Biochemist: The target is the HicB-like antitoxin domain of a bacterial toxin-antitoxin protein: MKTFRYPIVIEKAKYNYAAYCPDFPGCVATAKTIEEVQQQLTEALISHLENLKASNQPIPATKSQLGYIDIQIEIPAS

The binder is a nanobody, numbered sequentially along its chain, and starts as: QVQLQESGGGLVQAGGSLRLSCAASGRTDDIFMMGWYRQAPGKERELVATIYLGGNIYYADSVRGRFTIARDNAKNTVYLQMNSLNPEDTAVYYCNAFTDRDEDSPGKNYWGQGTQVTVSS

Backbone model:
């Protein structure tokens, strides 16, 4: 068993959280909680990677990395 | 339920341009993602471009710099502007949408019937 790590994007949609993986943009999921949407996207990615294996296609390394920066700005009183 | 209708396909010479449209109807307020796939004869369907609710966009490497996806939320329509077309772009182009609807848990994919794009040399 080998572990592959991919960054994901989680957005708040109208009714649920929605998530996708930049390395596999057609793989998407929705769920009521962040934990659930991560699980649902994990299942979608597993299914996709198994299809790649069955087709003798390589499992790609991620092309994405997440980063965070802190921005300090003053917010004027209106 | 979401229904998708593609239009704008046709025959064009290499180097030319086409603009595809996909109008969504039905319950469209829960669409998270809209995009375009294509399938050439004897090949598997491949993702071309997609746009997400938050505005992030993906393009396949084979079309990056030549194709532009845009969404008009007021019309529930997504467009694919295809410039600098070459014969390798010949395919049936399918519109795709993914809903965020919790009642159909998990979310659900919808597909159009496809529109033919043919690029002659």
């Amino acid at each position: 068993m080998k572990t592959f790590r991919y960054p994901i994007v989680i957005e708040k949609a109208k009714y649920n959280y929605a998530a996708y993986c930049p390395d596999f943009p057609g793989c998407v999921a929705t769920a009521k909680t962040i934990e659930e949407v991560q699980q649902q996207l994990t299942e979608a990615l597993i299914s996709h990677l198994e299809n790649l294996k069955a087709s003798n296609q390589p499992i790609p390394a991620t092309k994405s990395q997440l980063g965070y920066i802190d921005i300090q700005i003053e917010i004027p009183a209106s | 339920q979401v229904q998708l209708q593609e239009s704008g396909g046709g025959l064009v010479q290499a180097g030319g341009s086409l603009r595809l449209s996909c109008a969504a109807s039905g319950r469209t307020d829960d669409i998270f993602m809209m995009g375009w796939y294509r399938q050439a004869p004897g090949k598997e369907r491949e993702l071309v471009a997609t746009i997400y609710l938050g505005g992030n966009i993906y393009y396949a490497d084979s079309v990056r710099g030549r194709f532009t996806i845009a969404r008009d939320n007021a019309k529930n329509t997504v467009y694919l502007q295809m410039n600098s077309l070459n014969p390798e772009d010949t395919a049936v182009y399918y519109c795709n949408a993914f809903t965020d609807r919790d009642e159909d848990s998990p979310g659900k994919n919808y597909w159009g019937q496809g529109t033919q794009v043919t690029v002659s040399s």

How does it sit?

Structural biologist: Every structure and binding effect discussed here is computed, not measured. The nanobody covers several strands and their adjoining loops. In CDR1, Asp29 pairs with target Lys14, and Phe32 lies against target Glu11, Ala18 and Tyr20. CDR2 meets target Glu11, Tyr20 and Pro25. In CDR3, Phe98 covers target Val28, Ala29 and Thr30, while Asp100 hydrogen-bonds to the target loop from Lys14 to Asn16.

Biochemist: What happens with Asn56 to Ser and Arg101 to Lys?

Structural biologist: The mutant scores below the parent, the starting design. Ser56 keeps the hydrogen bond to target Tyr20, and position 101 had little contact to lose. Elsewhere, Asp100 loosens its hold and one salt bridge replaces another, so the cause is unclear.

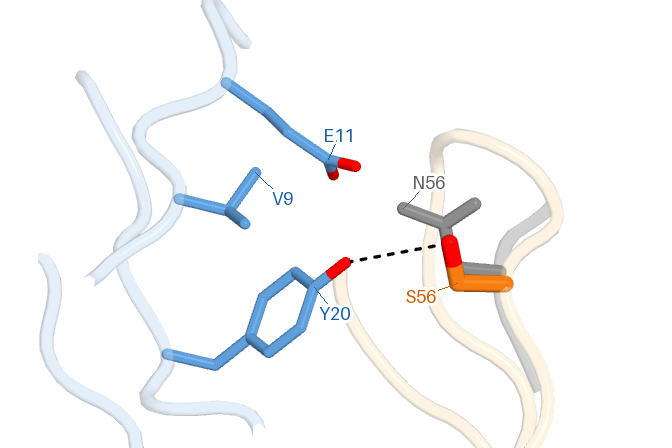
Asn56 to Ser near target Glu11 and Tyr20, with the old side chain gray, the new one orange and target residues blue. Throughout, dashed lines are the polar contacts of just the one model drawn; some don't hold up in repeat predictions, and the text doesn't count them.

Biochemist: And Tyr58 to Met, Phe98 to Tyr and Asp100 to His?

Structural biologist: The calculation disfavors them, and finds no reliable placement for the nanobody. The original residues touch target Pro25, the Val28 strand and the Asn16 loop respectively, so several supports change at once.

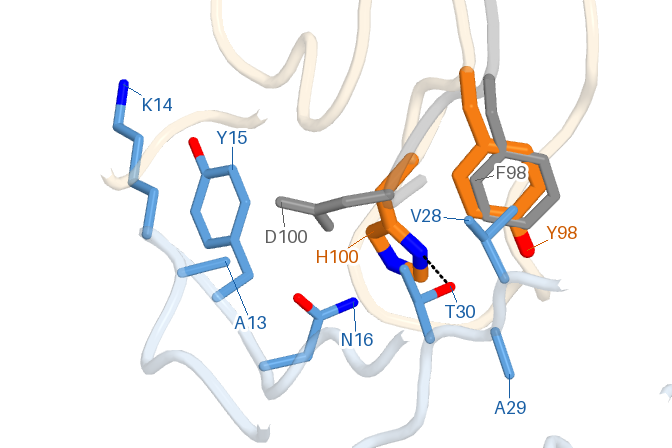
Asp100 to His and Phe98 to Tyr, with target Lys14 to Asn16 and Val28 to Thr30.

Biochemist: Suppose Asp100 to His comes with Asp30 to Phe instead.

Structural biologist: The modelled interaction gets weaker. Phe30 still touches target Tyr15, but His100 only grazes the target, and Asp29 loses its salt bridge. Histidine probably cannot replace a compact carboxylate that accepts hydrogen bonds from the loop.

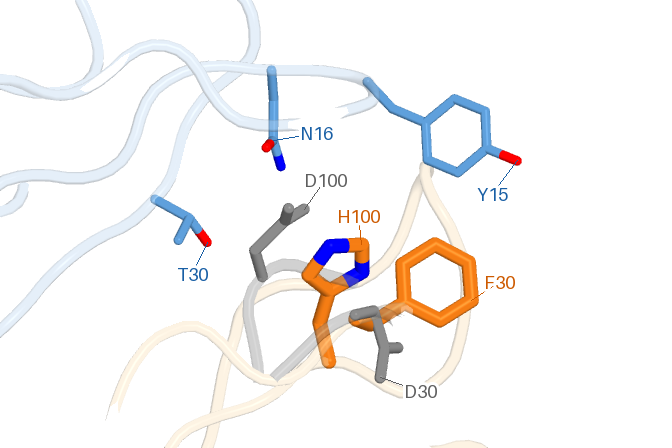
Asp100 to His and Asp30 to Phe near target Tyr15, Asn16 and Thr30, with the old binder laid onto the new pose.

Biochemist: What about Tyr52 to Met with Asp100 to Ile?

Structural biologist: That pair is predicted to bind far more weakly, with no dependable pose. Both side chains that hydrogen-bond to target backbone become nonpolar, a plausible cost that I cannot divide between them.

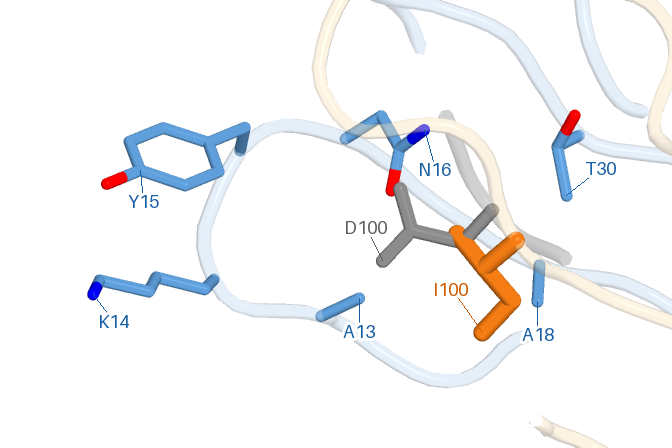
Asp100 to Ile beside target Lys14, Tyr15 and Asn16.

Biochemist: How do Phe32 to Leu and Asn109 to Tyr fare?

Structural biologist: They are predicted to stabilize the complex, and this mutant becomes the parent. Leu32 makes less contact than phenylalanine, but Tyr109 reaches the backbone of target Gly26 and Val28 with hydrogen bonds, where asparagine had no lasting contact. Met33 settles against those residues, and Tyr52 moves its bond from target Pro25 to Gly26. The longer tyrosine may explain the gain, though both substitutions arrive together.

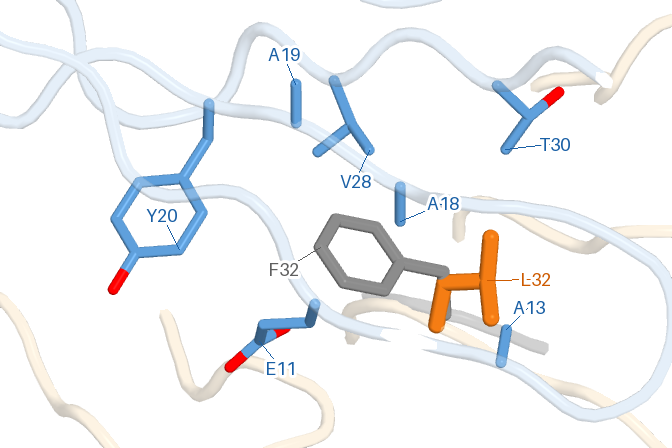
Phe32 to Leu among target Glu11, Ala13, Ala18, Tyr20 and Thr30.

Biochemist: From there, Asp30 to Ile, Tyr52 to Phe and Tyr58 to Lys?

Structural biologist: This scores below the new parent. Lys58 still meets target Pro25, but Ile30 and Phe52 cannot make their predecessors' hydrogen bonds to the backbone of target Lys14 and Gly26. Met33 loses its packing too.

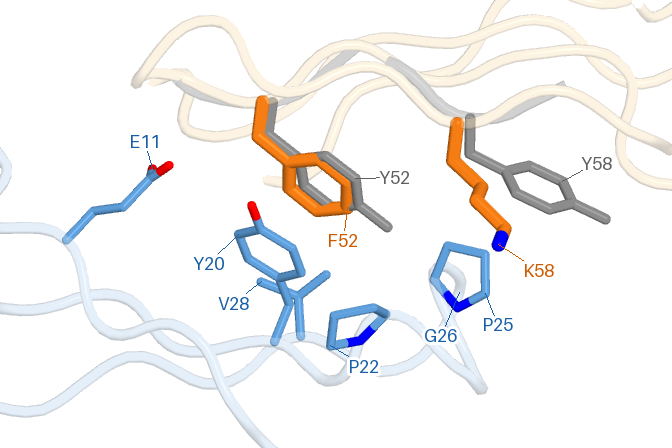
Tyr52 to Phe and Tyr58 to Lys near target Tyr20, Pro25 and Gly26.

Biochemist: Take Gly54 to Leu, Asn56 to Phe and Tyr109 to Asp.

Structural biologist: They are strongly disfavored by the calculation, and the docking becomes uncertain. In the parent, Gly54's backbone bonds to target Glu11, Asn56 to target Tyr20, and Tyr109 to target backbone. Added bulk may crowd CDR2 just as position 109 loses its reach.

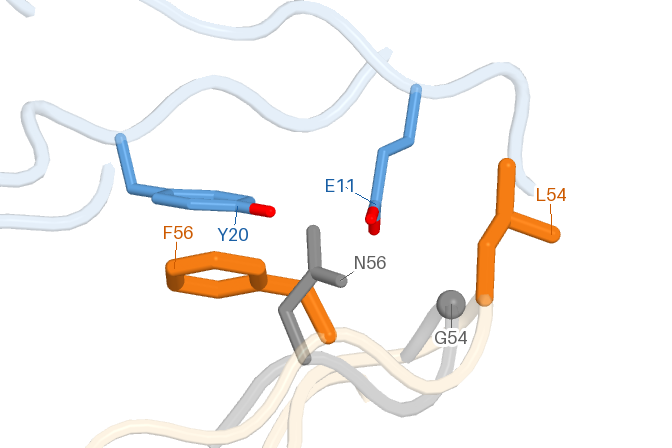
Asn56 to Phe and Gly54 to Leu beside target Glu11 and Tyr20.

Biochemist: What does Arg27 to Ile do alone?

Structural biologist: The modelled interaction gets stronger, so Ile27 is carried forward. Arginine only brushed target Tyr15, and isoleucine makes no steady contact. Nearby Leu32 now packs against target Ala18 and Thr30, suggesting an indirect effect on how CDR1 sits.

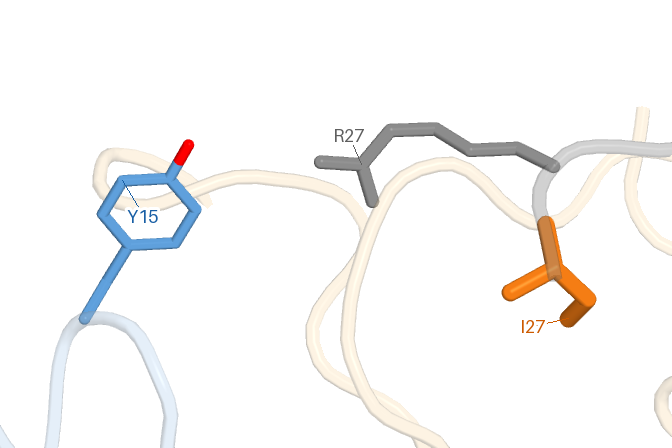
Arg27 to Ile near target Tyr15.

Biochemist: And Asp29 to Ser, Tyr52 to Trp and Phe98 to Trp?

Structural biologist: The mutant scores far below the parent and has no trustworthy pose. Tyr52 and Phe98 both rest on target Val28, so two larger rings may overfill that area. Asp29's contact with target Tyr15 is also at stake.

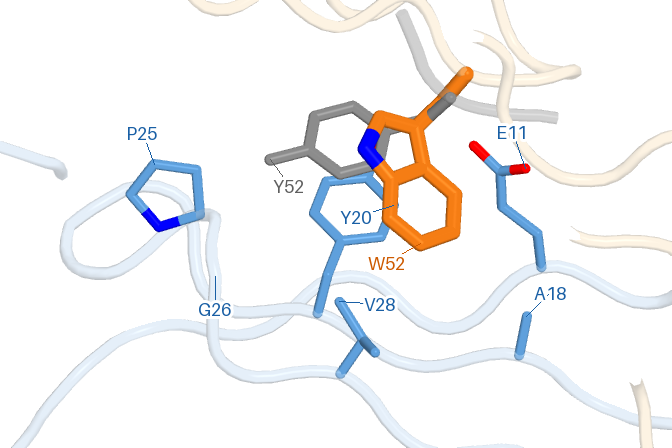
Tyr52 to Trp near target Tyr20, Gly26 and Val28.

Biochemist: What of Tyr52 to Lys, Phe98 to Tyr and Tyr109 to Asp?

Structural biologist: Together they are predicted to destabilize the complex. Lys52 keeps the packing but bonds to target Pro25 instead of Gly26, Tyr98 loses target Ala29, and Asp109 disengages. Aspartate is short and cannot donate a hydrogen bond as tyrosine does.

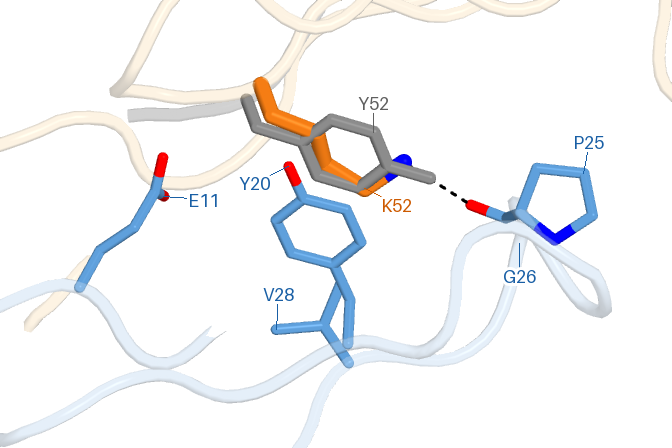
Tyr52 to Lys near target Tyr20, Pro25, Gly26 and Val28.

Biochemist: How about Met33 to Phe by itself?

Structural biologist: It is predicted to bind more weakly. The ring still packs on target Gly26 and Val28, but Tyr52 leaves both and bonds to target Pro25 again. Perhaps flexible methionine shares this space better.

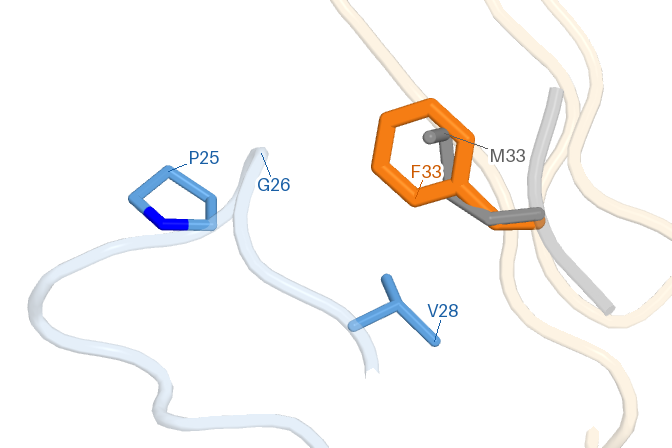
Met33 to Phe against target Pro25, Gly26 and Val28.

Biochemist: And Met33 to Arg?

Structural biologist: The calculation disfavors that too. Arginine keeps the packing and adds a hydrogen bond to target Pro25's backbone, yet Tyr52 shifts in the same way. Both results suggest that a larger side chain here disturbs its neighbor.

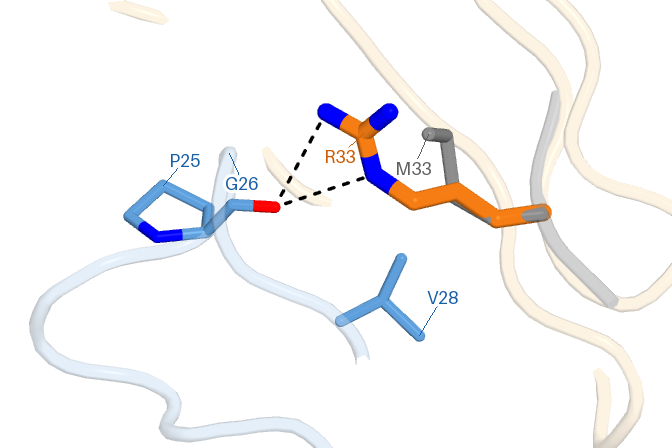
Met33 to Arg against target Pro25, Gly26 and Val28.

Biochemist: Consider Asp30 to Ala, Thr50 to Tyr and Gly107 to His.

Structural biologist: The modelled interaction weakens, and the nanobody changes position. Ala30 gives up the bond to target Lys14, while Tyr50 and His107 lose even the faint contacts of the smaller originals. Tyr52 and Tyr109 both release target Gly26.

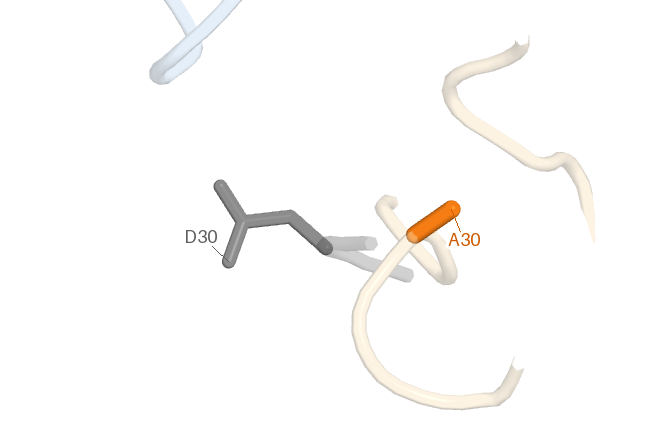
Asp30 to Ala, with the old binder laid onto the new pose and no target residue close enough to draw.

Biochemist: What if Asp30, Thr50 and Leu53 all go to Ile?

Structural biologist: Binding is predicted to be much weaker. Ile30 trades its hydrogen bond for packing on target Lys14 and Tyr15, and Ile50 meets target Pro25. Ile53, however, hardly reaches target Glu11 and leaves Ala13, while Tyr52 loses target Gly26 and Val28. The added nonpolar contact apparently does not compensate.

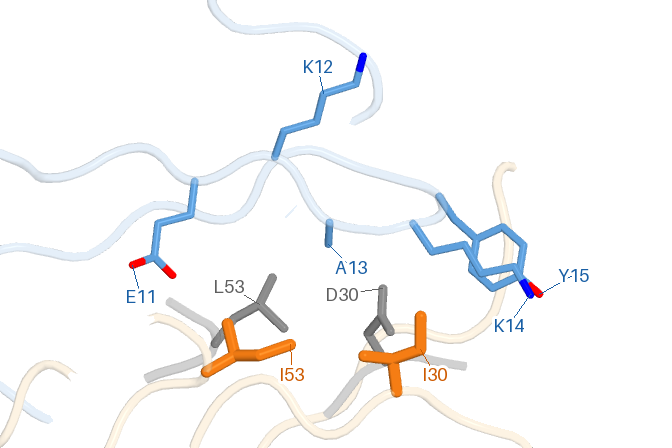
Asp30 to Ile and Leu53 to Ile along target Glu11 to Tyr15.

Biochemist: What comes of Gly55 to Leu?

Structural biologist: It is predicted to destabilize the complex greatly. Glycine only skims target Glu11 and leucine makes no stable contact, yet Leu32, Tyr52 and Phe98 each lose some packing. The CDR2 turn may need a backbone shape that glycine adopts easily.

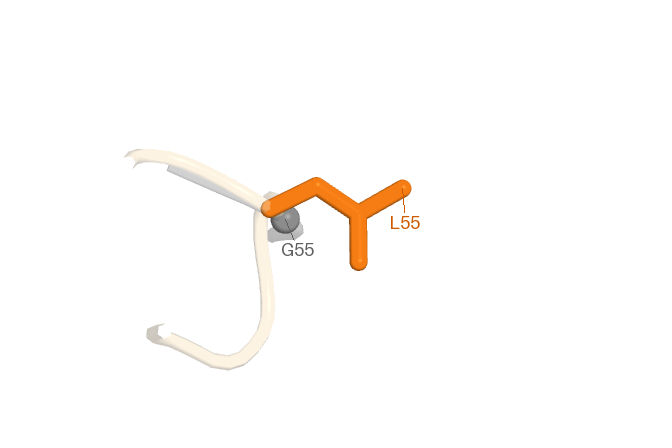
Gly55 to Leu, with no target residue near enough to show.

Biochemist: And Tyr52 to Ile with Glu103 to Asp?

Structural biologist: The pair scores below the parent. Ile52 touches target Tyr20 and Pro25 but loses Val28 and the Gly26 hydrogen bond. The shorter Asp103 no longer rests on target Tyr15. Either change could contribute.

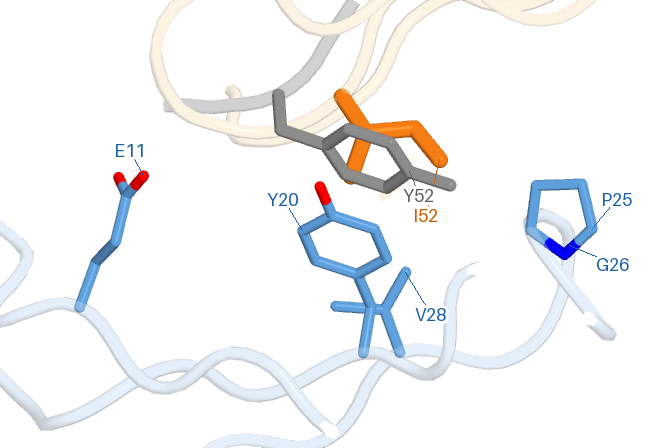
Tyr52 to Ile near target Tyr20, Pro25, Gly26 and Val28.

Biochemist: Does Asp29 to Tyr matter?

Structural biologist: The modelled interaction is essentially unchanged, and the parent keeps aspartate. Either residue leans on target Tyr15, so the charge seems dispensable in this parent.

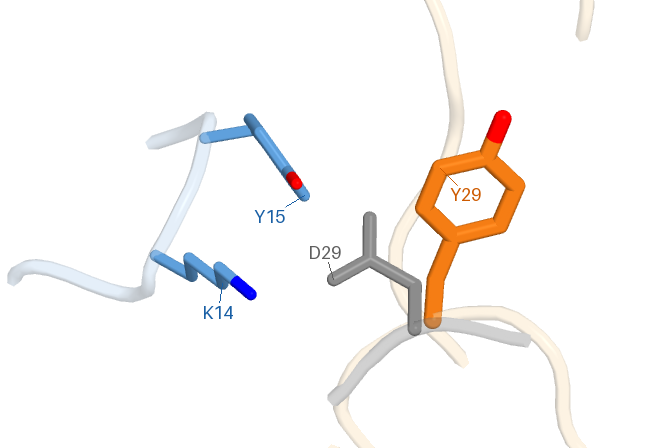
Asp29 to Tyr beside target Lys14 and Tyr15.

Biochemist: What about Tyr109 to Ile?

Structural biologist: It is disfavored by the calculation. The backbone bonds to target Gly26 and Val28 vanish, and Asp100's new bonds do not make up for them. This single substitution supports a real role for tyrosine's reach and hydroxyl in the model.

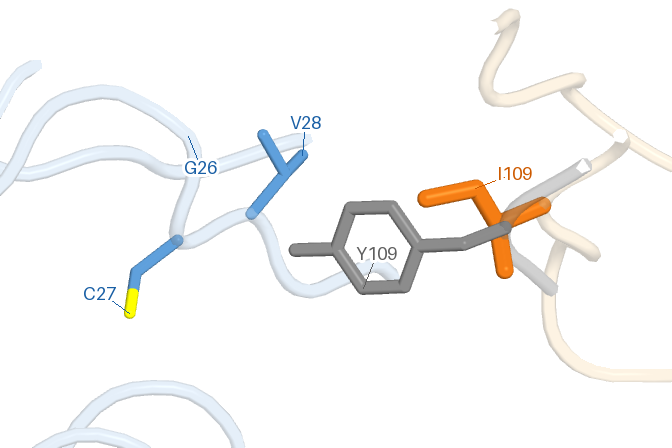
Tyr109 to Ile near target Gly26, Cys27 and Val28.

Biochemist: And Leu32 to Phe, Asp102 to Gly and Glu103 to Pro?

Structural biologist: That mutant is predicted to bind more tightly and replaces the parent. Phe32 keeps leucine's contacts with target Ala18 and Thr30 and extends to Ala13 and Asn16. Position 102 stays clear of the target, and Pro103 rests on target Tyr15 as glutamate did. The ring may fill space better, or glycine and proline may reshape CDR3; the effects cannot be separated.

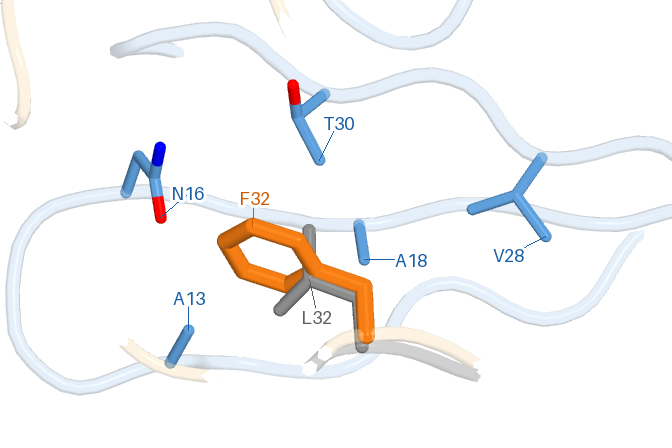
Leu32 to Phe among target Ala13, Asn16, Ala18 and Thr30.

Biochemist: Which design comes out best overall?

Structural biologist: That last one, which scores far above the start, with moderate confidence in its predicted interface. It carries Ile27, Gly102, Pro103 and Tyr109, with Phe32 restored: QVQLQESGGGLVQAGGSLRLSCAASGITDDIFMMGWYRQAPGKERELVATIYLGGNIYYADSVRGRFTIARDNAKNTVYLQMNSLNPEDTAVYYCNAFTDRGPDSPGKYYWGQGTQVTVSS

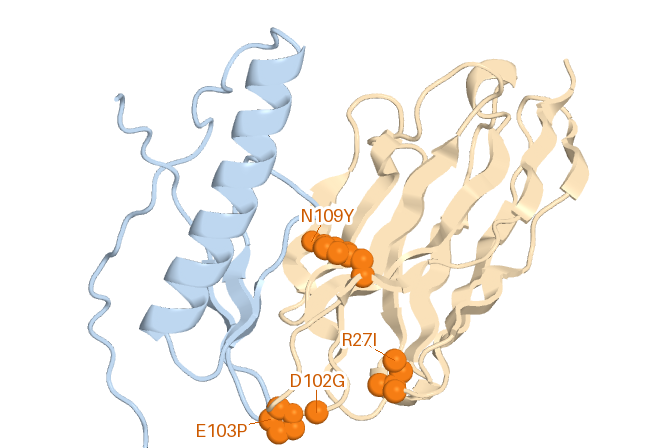
The final complex, with the target pale blue, the binder pale orange and side chains that differ from the start as orange spheres.

Biochemist: So what does this target want from a binder?

Structural biologist: The predictions favor tyrosines at 52 and 109 that hydrogen-bond to the target backbone around Gly26, with flexible Met33 beside them and Phe98 over target Val28 to Thr30. Phe32 covers target Ala13 and Ala18, Leu53 meets target Ala13, and Leu47 and Tyr58 rest on target Pro25. Small polar residues hold the edges: Asp30, Asn56 and Asp100 bond to target Lys14, Tyr20 and Asn16, and Asp104 pairs with target Lys32. Isoleucine is favored over arginine at 27, apparently indirectly.

The calculations argue against leucine at Gly55, larger side chains at 33 and isoleucine at 109. Mutants replacing Asp30, Tyr52, Phe98 or Asp100 also fare worse, though always with other substitutions present. Overall, they favor keeping the CDR2 glycines and the hydrogen bonds to target backbone over adding bulk.